# Antibody Recognition of a Bacillaceae Acylphosphatase: A Case Study at One Epitope

The target is acylphosphatase from Bacillaceae, a small enzyme family that hydrolyzes acyl phosphates. The binder is an antibody Fv, a paired heavy and light variable domain. No laboratory measurement enters this account: the structures and the binding effects are all computational predictions.

Target sequence: MECWLMKVYGRVQGVGFRYFTQTEALTLNINGWAKNEDDGTVTVYAIGTASSLEAFLTKVETGPPFAKVKKVTVNKQEEWTNPSTFQIR

Starting Fv, heavy then light chain: VH: EVQLVESGGGLIQPGGSLRLSCSASEFDFSASFMTWVRQAPGKGLEWVSIIVPGGDAYYADSVKGRFSISRDDSRNTLYLQMNSLRAEDTAVYYCARLRNRDDNGGEYSPFDIWGQGTMVTVSS VL: QSALTQPPSASGSPGQSVTISCTGTRSDVGRYNPVSWYQQHPGKAPKLIISEANKRASGVPARFSGSKSGNRASLTVSGLQTEDEADYYCSSVNFLIARAVFGTGTKVTVL

Numbering runs sequentially along each chain. Binder residues carry the prefix H: or L:; residues without a prefix belong to the target.

## The site

The modelled epitope joins a glycine-rich loop (Arg11 to Gly16), the helix that follows it (Phe17 to Phe20), a second loop (Pro64 to Phe66) and the C-terminal Ile88 and Arg89. Its chemistry is mixed. Phe66 is a greasy knob, held in the starting model by H:Phe33, H:Ile50, H:Val52, H:Tyr58, L:Phe95 and L:Ala98. Tyr19 and Phe20 form an aromatic patch facing L:Tyr32 and L:Leu96. Arg18 is a positive charge, paired with H:Glu107. The glycines expose backbone that side chains can hydrogen-bond.

## L:p.Leu96Met

L:Leu96, in CDR-L3, rests on Tyr19 and Phe20. Methionine is also apolar, but more flexible. Consider L:p.Leu96Met: relative to the parent sequence, the predicted affinity for the target is neither raised nor lowered. Met96 covers the same two aromatics, probably because either apolar chain suits them. The parent sequence stands.

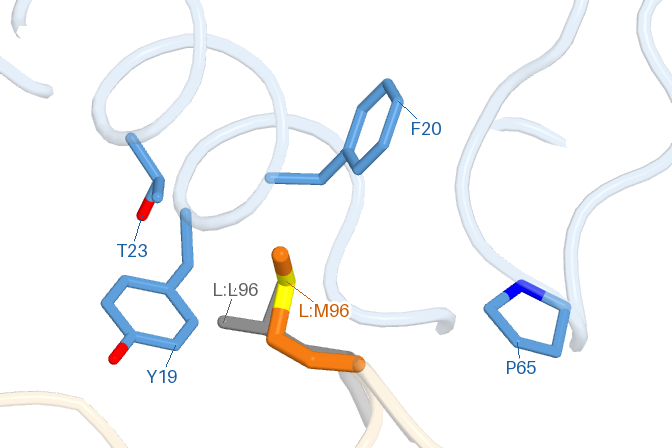
L:p.Leu96Met in close-up near target Tyr19, Phe20, Thr23 and Pro65, with the old side chain gray, the new one orange and the target blue. Here and below, any dashes link polar atoms that lie close in one sampled model; the text follows the consensus of the predictions, so the two can differ.

## H:p.Asn104Ile

H:Asn104 lies in CDR-H3 and only grazes Arg18. The substitution trades a polar side chain for a branched, greasy one. Once H:p.Asn104Ile is made, the binder is expected to grip the target about as tightly as the parent does. Ile104 has no lasting contact with the target; since the asparagine contributed so little, there was probably little to lose. The parent is retained.

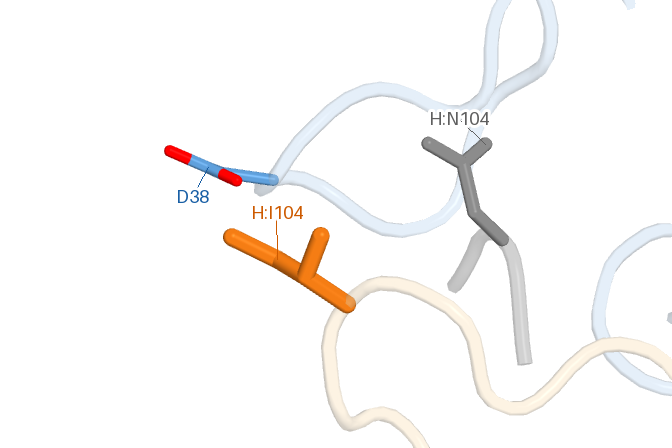
H:p.Asn104Ile in close-up near target Asp38, with the old binder laid onto the new pose.

## L:p.Tyr32Phe

L:Tyr32, in CDR-L1, lies against Tyr19 and Ile88. Phenylalanine keeps the ring and drops the hydroxyl. Against the parent, L:p.Tyr32Phe is predicted to leave an unchanged binder. Phe32 meets the same two residues, which suggests that the ring matters here more than the hydroxyl. Tyrosine stays in the parent.

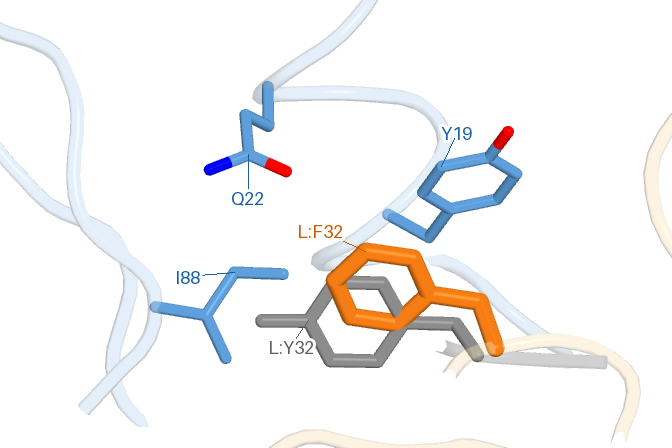
L:p.Tyr32Phe in close-up near target Tyr19, Gln22 and Ile88.

## H:p.Phe33Ile/p.Asp56Lys/p.Asn104Gly/p.Glu107Pro

Four heavy-chain positions change together. H:Phe33 packs against Phe66, H:Asp56 comes near Arg11, and H:Asn104 grazes Arg18. H:Glu107 does most: it hydrogen-bonds the backbone of Gly16 and forms a salt bridge with Arg18. The combined change seems, by prediction, to hurt. Ile33 still reaches Phe66, but Lys56 and Gly104 make no steady contact and Pro107 merely brushes Gly16. H:Tyr58 also loses its hydrogen bond to Pro65 and its packing on Phe66, while H:Leu98 gains contact with Phe66. Loss of the acid opposite Arg18 is a plausible contributor, though the four effects cannot be separated. The variant is set aside.

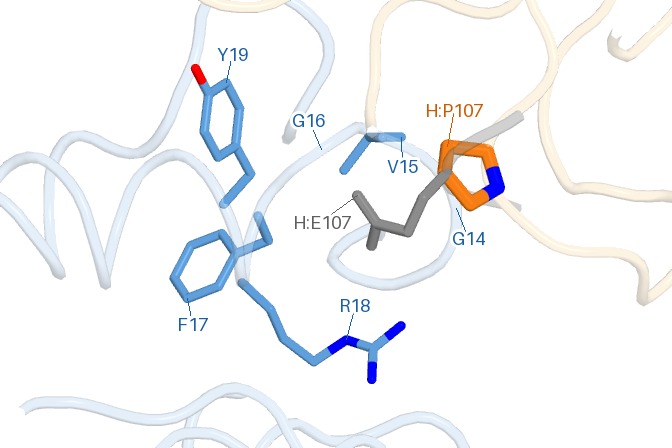
H:p.Glu107Pro in close-up near target Gly14, Val15, Gly16, Phe17, Arg18 and Tyr19.

## H:p.Phe33Asn/p.Tyr58Asn/L:p.Asn33Tyr/p.Phe95Met

Three of these positions surround Phe66: H:Phe33 and H:Tyr58 pack on it, as does L:Phe95, which also covers Val15 and Gly16. H:Tyr58 hydrogen-bonds the backbone of Pro65 as well. L:Asn33 only grazes Tyr19. Due to the four substitutions, the predicted interaction is severely undermined. The model gives no dependable placement, so new contacts cannot be read. Two polar asparagines in place of aromatics beside Phe66 may be part of the cause, but no single change can be blamed. The parent is unchanged.

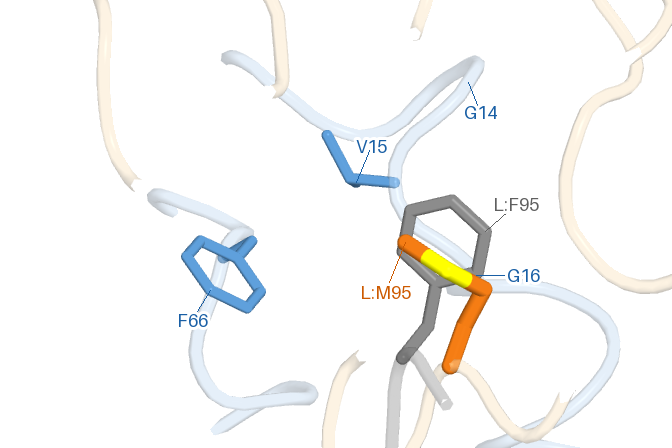
L:p.Phe95Met in close-up near target Gly14, Val15, Gly16 and Phe66.

## L:p.Ile97Phe

L:Ile97, in CDR-L3, just reaches Pro65. Phenylalanine offers a larger, flat apolar surface. L:p.Ile97Phe is likely, on the computed ranking, neutral for binding the target. Phe97 holds no steady contact, so its extra surface apparently goes unused. Isoleucine remains.

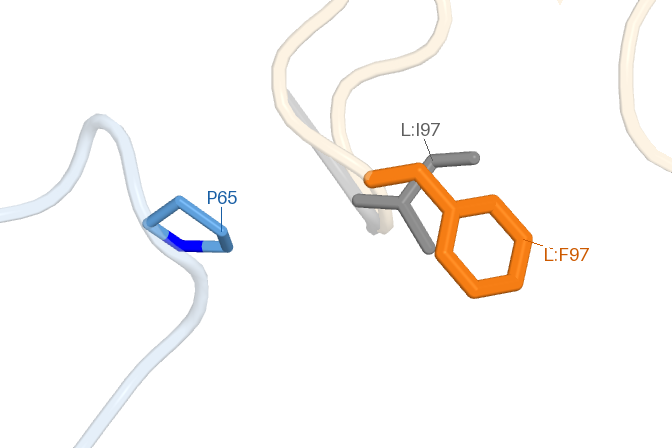
L:p.Ile97Phe in close-up near target Pro65.

## H:p.Asp102Ala

H:Asp102 sits in CDR-H3, where its charged side chain barely meets Gln13. Alanine removes the charge and nearly all the bulk. Consider H:p.Asp102Ala: relative to the parent, the predicted affinity for the target is raised, and by a large margin. Ala102 itself touches nothing steadily, while H:Phe33 now also packs against Arg11. Shedding a charge without a firm partner may help, but the contacts do not account for so large an effect. This variant becomes the parent sequence.

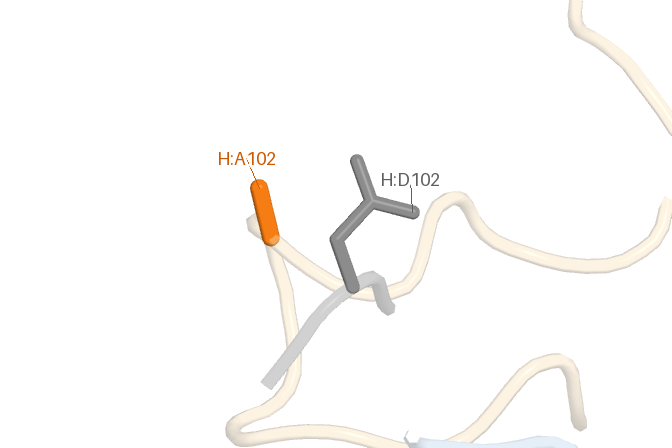
H:p.Asp102Ala in close-up, with the old binder laid onto the new pose and no target residue close enough to be drawn.

## H:p.Glu107Asp

In the new parent's model, H:Glu107 only skims Gly14, unlike in the starting model, where it engages Gly16 and Arg18. Aspartate keeps the negative charge on a shorter side chain. Once H:p.Glu107Asp is made, the binder is predicted to grip the target more tightly than the parent does. Asp107 packs on Gly14 and Gly16, hydrogen-bonds the backbone of Gly16 and Phe17, and pairs with Arg18. The backbones of H:Asp103 and H:Gly106 also hydrogen-bond Arg18, and L:Tyr32 reaches Gln22. The shorter acid probably suits this crowded loop. It is carried forward with Ala102.

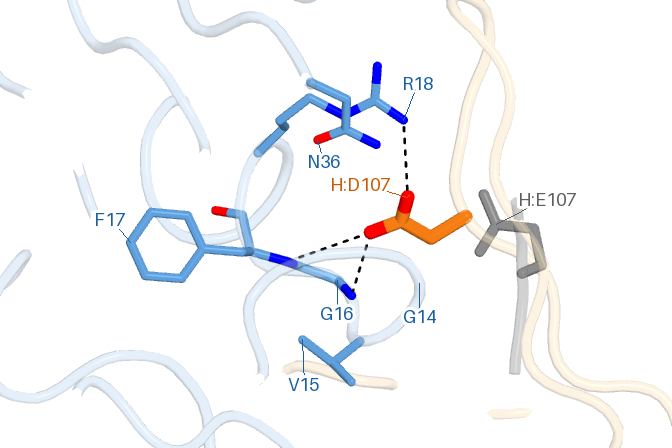
H:p.Glu107Asp in close-up near target Gly14 to Arg18 and Asn36, with the old binder laid onto the new pose.

## H:p.Phe33Tyr/p.Asp103Tyr/p.Asn104Phe/L:p.Ala98Arg

H:Phe33 packs on Arg11 and Phe66, H:Asp103 hydrogen-bonds Arg18 through its backbone, H:Asn104 lies on Arg89, and small L:Ala98 fits against Pro65 and Phe66. Against the parent, this quartet is predicted to leave a much poorer binder. The modelled Fv moves to a different part of the target: Tyr33 meets Glu54, Tyr103 meets Glu2 and Lys76, Phe104 finds nothing steady, and Arg98 only grazes Ser51. Bulky, charged Arg98 may no longer fit beside Phe66, but the joint change leaves the cause open. The parent is kept.

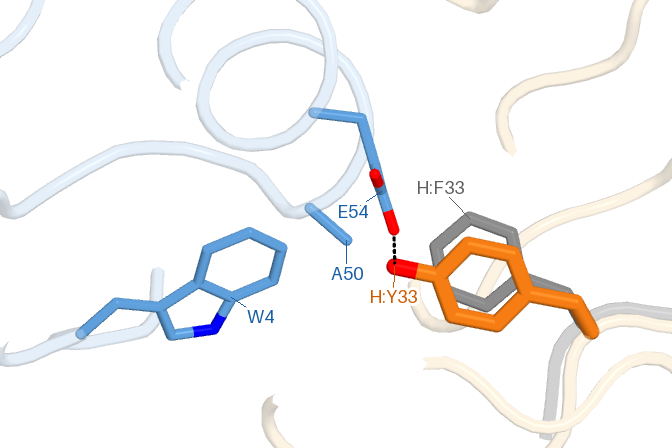
H:p.Phe33Tyr in close-up near target Trp4, Ala50 and Glu54, with the old binder laid onto the new pose.

## H:p.Tyr58Phe/L:p.Tyr32Arg/p.Val93Ile/p.Phe95Met

H:Tyr58 packs on Pro65 and Phe66 and hydrogen-bonds the backbone of Pro65. L:Tyr32 spans Tyr19, Gln22 and Ile88; L:Val93 skims Phe66; L:Phe95 covers Val15, Gly16 and Phe66. The combined change seems to do nothing to predicted binding. Phe58 keeps its packing but loses the hydrogen bond. Arg32 still lies on Tyr19 and Ile88 and hydrogen-bonds Gln22, Ile93 now packs on Phe66, and Met95 retains its neighbors. Preserved apolar cover probably explains the tolerance, though gains and losses could be canceling. The parent is not replaced.

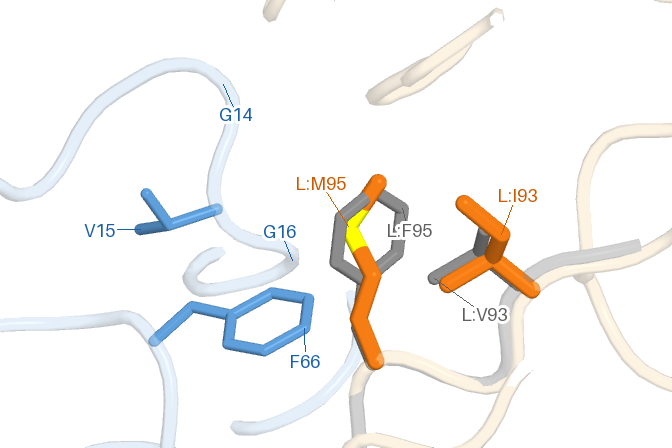
L:p.Val93Ile/p.Phe95Met in close-up near target Gly14, Val15, Gly16 and Phe66.

## H:p.Ala102Gln/p.Tyr108Asn/L:p.Tyr32Leu/p.Val93Tyr

H:Ala102 lightly touches Gly14, Arg18 and Asn36, and H:Tyr108 grazes Gly14. L:Tyr32 packs on Tyr19, Gln22 and Ile88, while L:Val93 skims Phe66. Due to these substitutions, the predicted interaction is heavily undermined. The modelled placement is too uncertain to supply new contacts. Bulk and polarity at H:102 may be unwelcome, but three other changes accompany it. Nothing is carried forward.

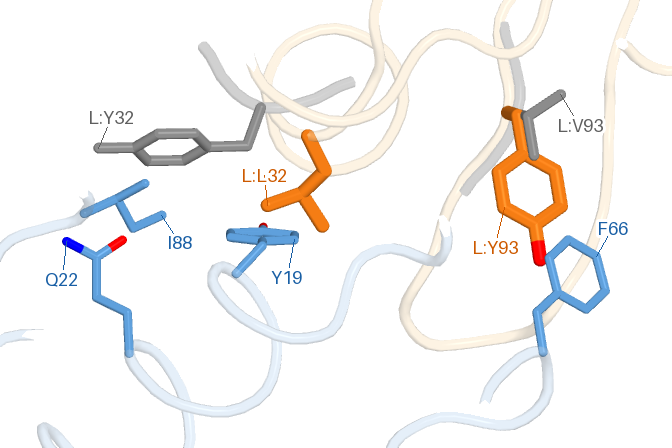
L:p.Tyr32Leu/p.Val93Tyr in close-up near target Tyr19, Gln22, Phe66 and Ile88, with the variant laid onto the earlier design's pose.

## L:p.Phe95Leu

L:Phe95 covers Val15, Gly16 and Phe66. Leucine is apolar too, but smaller and not aromatic. L:p.Phe95Leu is likely, relative to the parent, neutral for binding the target by prediction. Leu95 touches all three residues, suggesting that this pocket asks for apolar cover rather than a ring. The parent keeps phenylalanine.

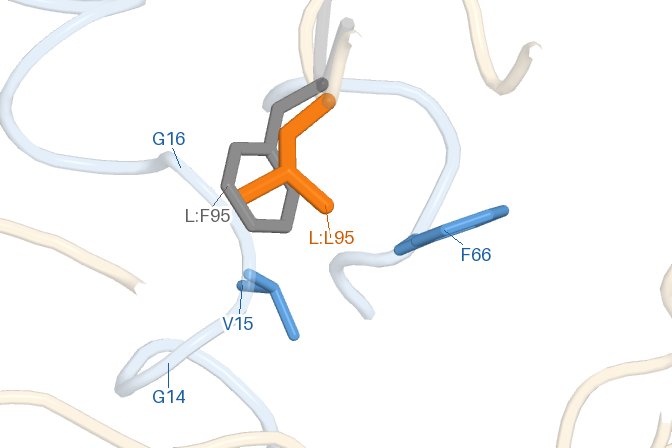
L:p.Phe95Leu in close-up near target Gly14, Val15, Gly16 and Phe66.

## H:p.Asp103Pro/p.Gly106Ala/L:p.Tyr32Met/p.Leu96Phe

H:Asp103 and H:Gly106 both hydrogen-bond Arg18 through their backbones. L:Tyr32 packs on Tyr19, Gln22 and Ile88, and L:Leu96 on Tyr19 and Phe20. Consider the four together: relative to the parent, predicted affinity is greatly lowered. No trustworthy arrangement emerges, so the new contacts are unknown. Proline's rigidity may disturb the loop that reaches Arg18, but this set cannot isolate it. The parent remains.

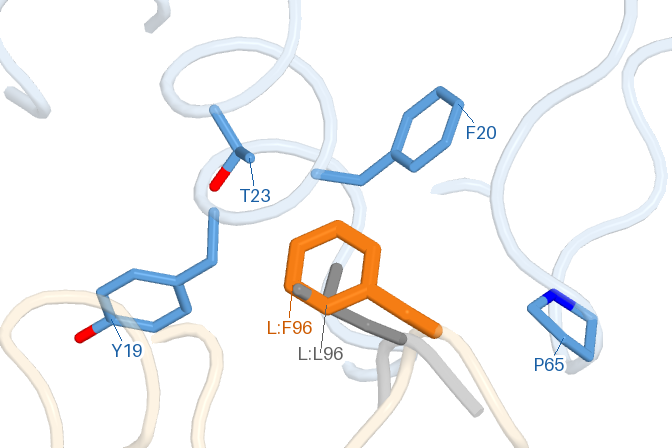
L:p.Leu96Phe in close-up near target Tyr19, Phe20, Thr23 and Pro65.

## H:p.Asn100Gln/p.Asn104Ser/L:p.Phe95Trp/p.Leu96Asn

H:Asn100 grazes Gly14 and H:Asn104 lies on Arg89. L:Phe95 covers Val15, Gly16 and Phe66, beside L:Leu96 on Tyr19 and Phe20. Once these substitutions are made, the binder is expected to grip the target far more loosely than the parent does. Gln100 packs on Gly14 and Trp95 keeps its neighbors, but Ser104 and Asn96 make only glancing contacts. Polar Asn96 is probably a poor match for the aromatic patch, though its share of the loss is unknown. The parent is unaltered.

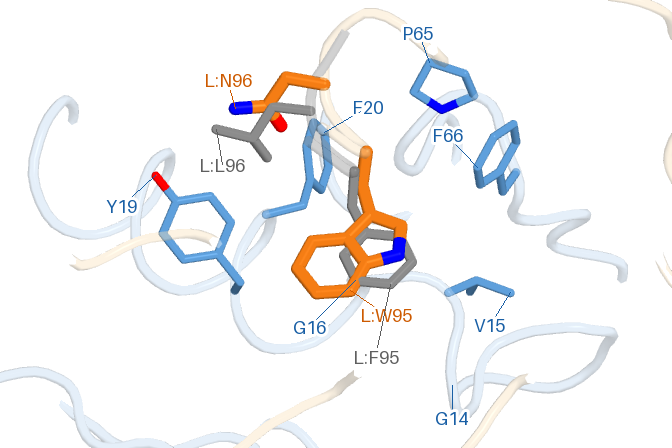
L:p.Phe95Trp/p.Leu96Asn in close-up near target Gly14, Val15, Gly16, Tyr19, Phe20, Pro65 and Phe66.

## H:p.Gly106Glu/L:p.Val35Asp/p.Phe95Leu/p.Leu96Met

H:Gly106 offers its backbone to Arg18, and L:Val35, in CDR-L1, has no steady target contact. L:Phe95 and L:Leu96 hold their familiar places by Phe66 and the Tyr19–Phe20 patch. Against the parent, the set is predicted to leave a better binder. Glu106 keeps the backbone hydrogen bond, Asp35 still touches nothing, and Leu95 preserves its packing. Met96 adds Gly16 and Pro64, and L:Arg31 gains Tyr19. In exchange, H:Asp107 loses its bond to Phe17, and L:Tyr32 loses Gln22 and Ile88. Methionine's flexible reach may contribute, but credit belongs to the set. All four substitutions enter the parent.

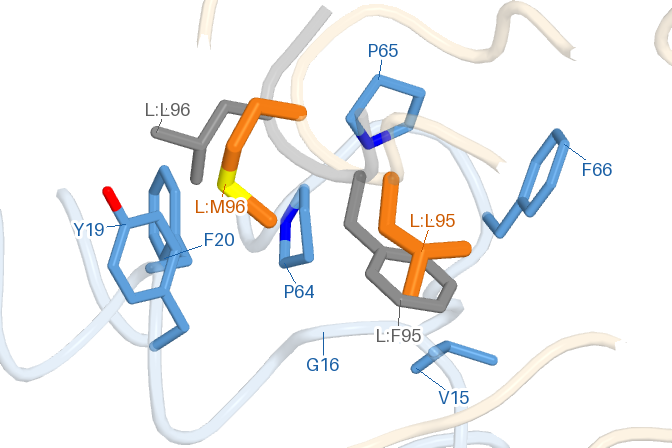
L:p.Phe95Leu/p.Leu96Met in close-up near target Val15, Gly16, Tyr19, Phe20, Pro64, Pro65 and Phe66.

## H:p.Ala102Glu/p.Pro110Tyr/L:p.Asp35Val/p.Leu95Phe

H:Ala102 brushes Gly14, Arg18 and Asn36; H:Pro110 and L:Asp35 make no steady contact; L:Leu95 covers Val15, Gly16 and Phe66. The two light-chain changes restore earlier residues. The combined change seems, by prediction, to hurt. Glu102 gains a salt bridge with Arg18, Phe95 keeps its packing, and H:Pro53, H:Leu98 and L:Val93 gain contacts. Yet the backbone hydrogen bonds from H:Asp103 and H:Asn104 to Arg18 disappear, as does H:Asn100's packing on Gly14. The new charge pair probably does not repay those losses. The parent is retained.

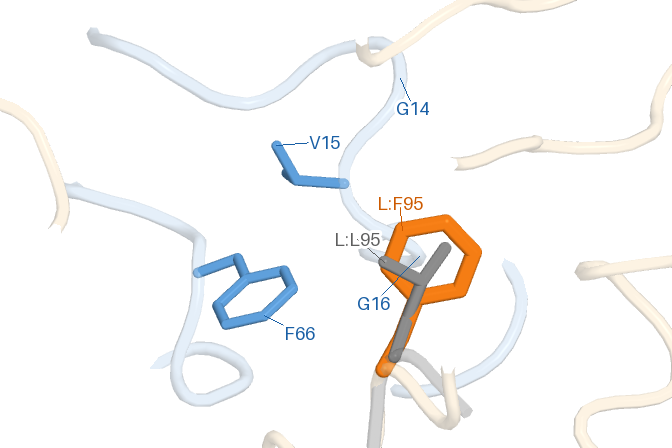
L:p.Leu95Phe in close-up near target Gly14, Val15, Gly16 and Phe66.

## The final design

The best design carries H:p.Asp102Ala/p.Gly106Glu/p.Glu107Asp and L:p.Val35Asp/p.Phe95Leu/p.Leu96Met. It is predicted to bind far better than the starting Fv.

Final Fv, heavy then light chain: VH: EVQLVESGGGLIQPGGSLRLSCSASEFDFSASFMTWVRQAPGKGLEWVSIIVPGGDAYYADSVKGRFSISRDDSRNTLYLQMNSLRAEDTAVYYCARLRNRADNGEDYSPFDIWGQGTMVTVSS VL: QSALTQPPSASGSPGQSVTISCTGTRSDVGRYNPDSWYQQHPGKAPKLIISEANKRASGVPARFSGSKSGNRASLTVSGLQTEDEADYYCSSVNLMIARAVFGTGTKVTVL

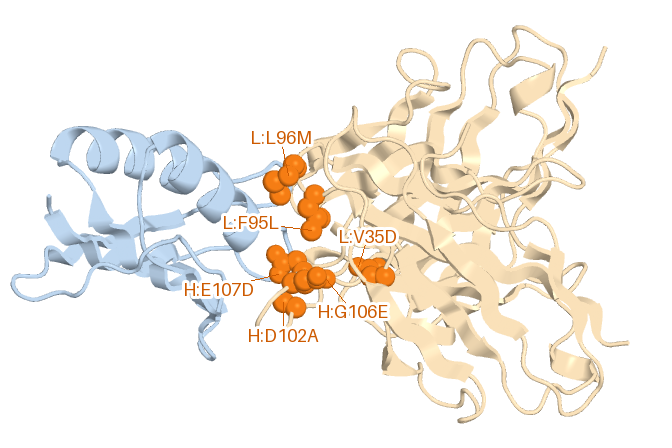
The whole final complex, with the target pale blue, the binder pale orange and the side chains that differ from the start shown as orange spheres.

## What this target wants from a binder

The predictions favor an acid at H:107, with aspartate ahead of glutamate, facing Arg18 and the glycine-rich loop. They favor small, uncharged alanine over aspartate at H:102; glutamine and glutamate appear there only in weaker combinations, so the case against them is suggestive. Backbone hydrogen bonds from H:103, H:104 and H:106 to Arg18 look worth preserving.

Around Phe66, apolar cover is the theme. L:95 accepts phenylalanine or leucine alike when tested alone. H:33 is best left as phenylalanine, since every set that alters it fares worse, and small L:Ala98 is a sensible choice. At H:58, an aromatic ring appears more important than the hydroxyl, although that rests on combined changes. Over Tyr19 and Phe20, L:96 suits leucine or methionine, while an aromatic ring serves well at L:32 with or without its hydroxyl.

What to avoid is less certain, because the heavy losses all come from joint changes. Caution is wisest with polar residues against the aromatic patch or Phe66, proline in the CDR-H3 stretch that reaches Arg18, and a new charge that costs existing backbone contacts.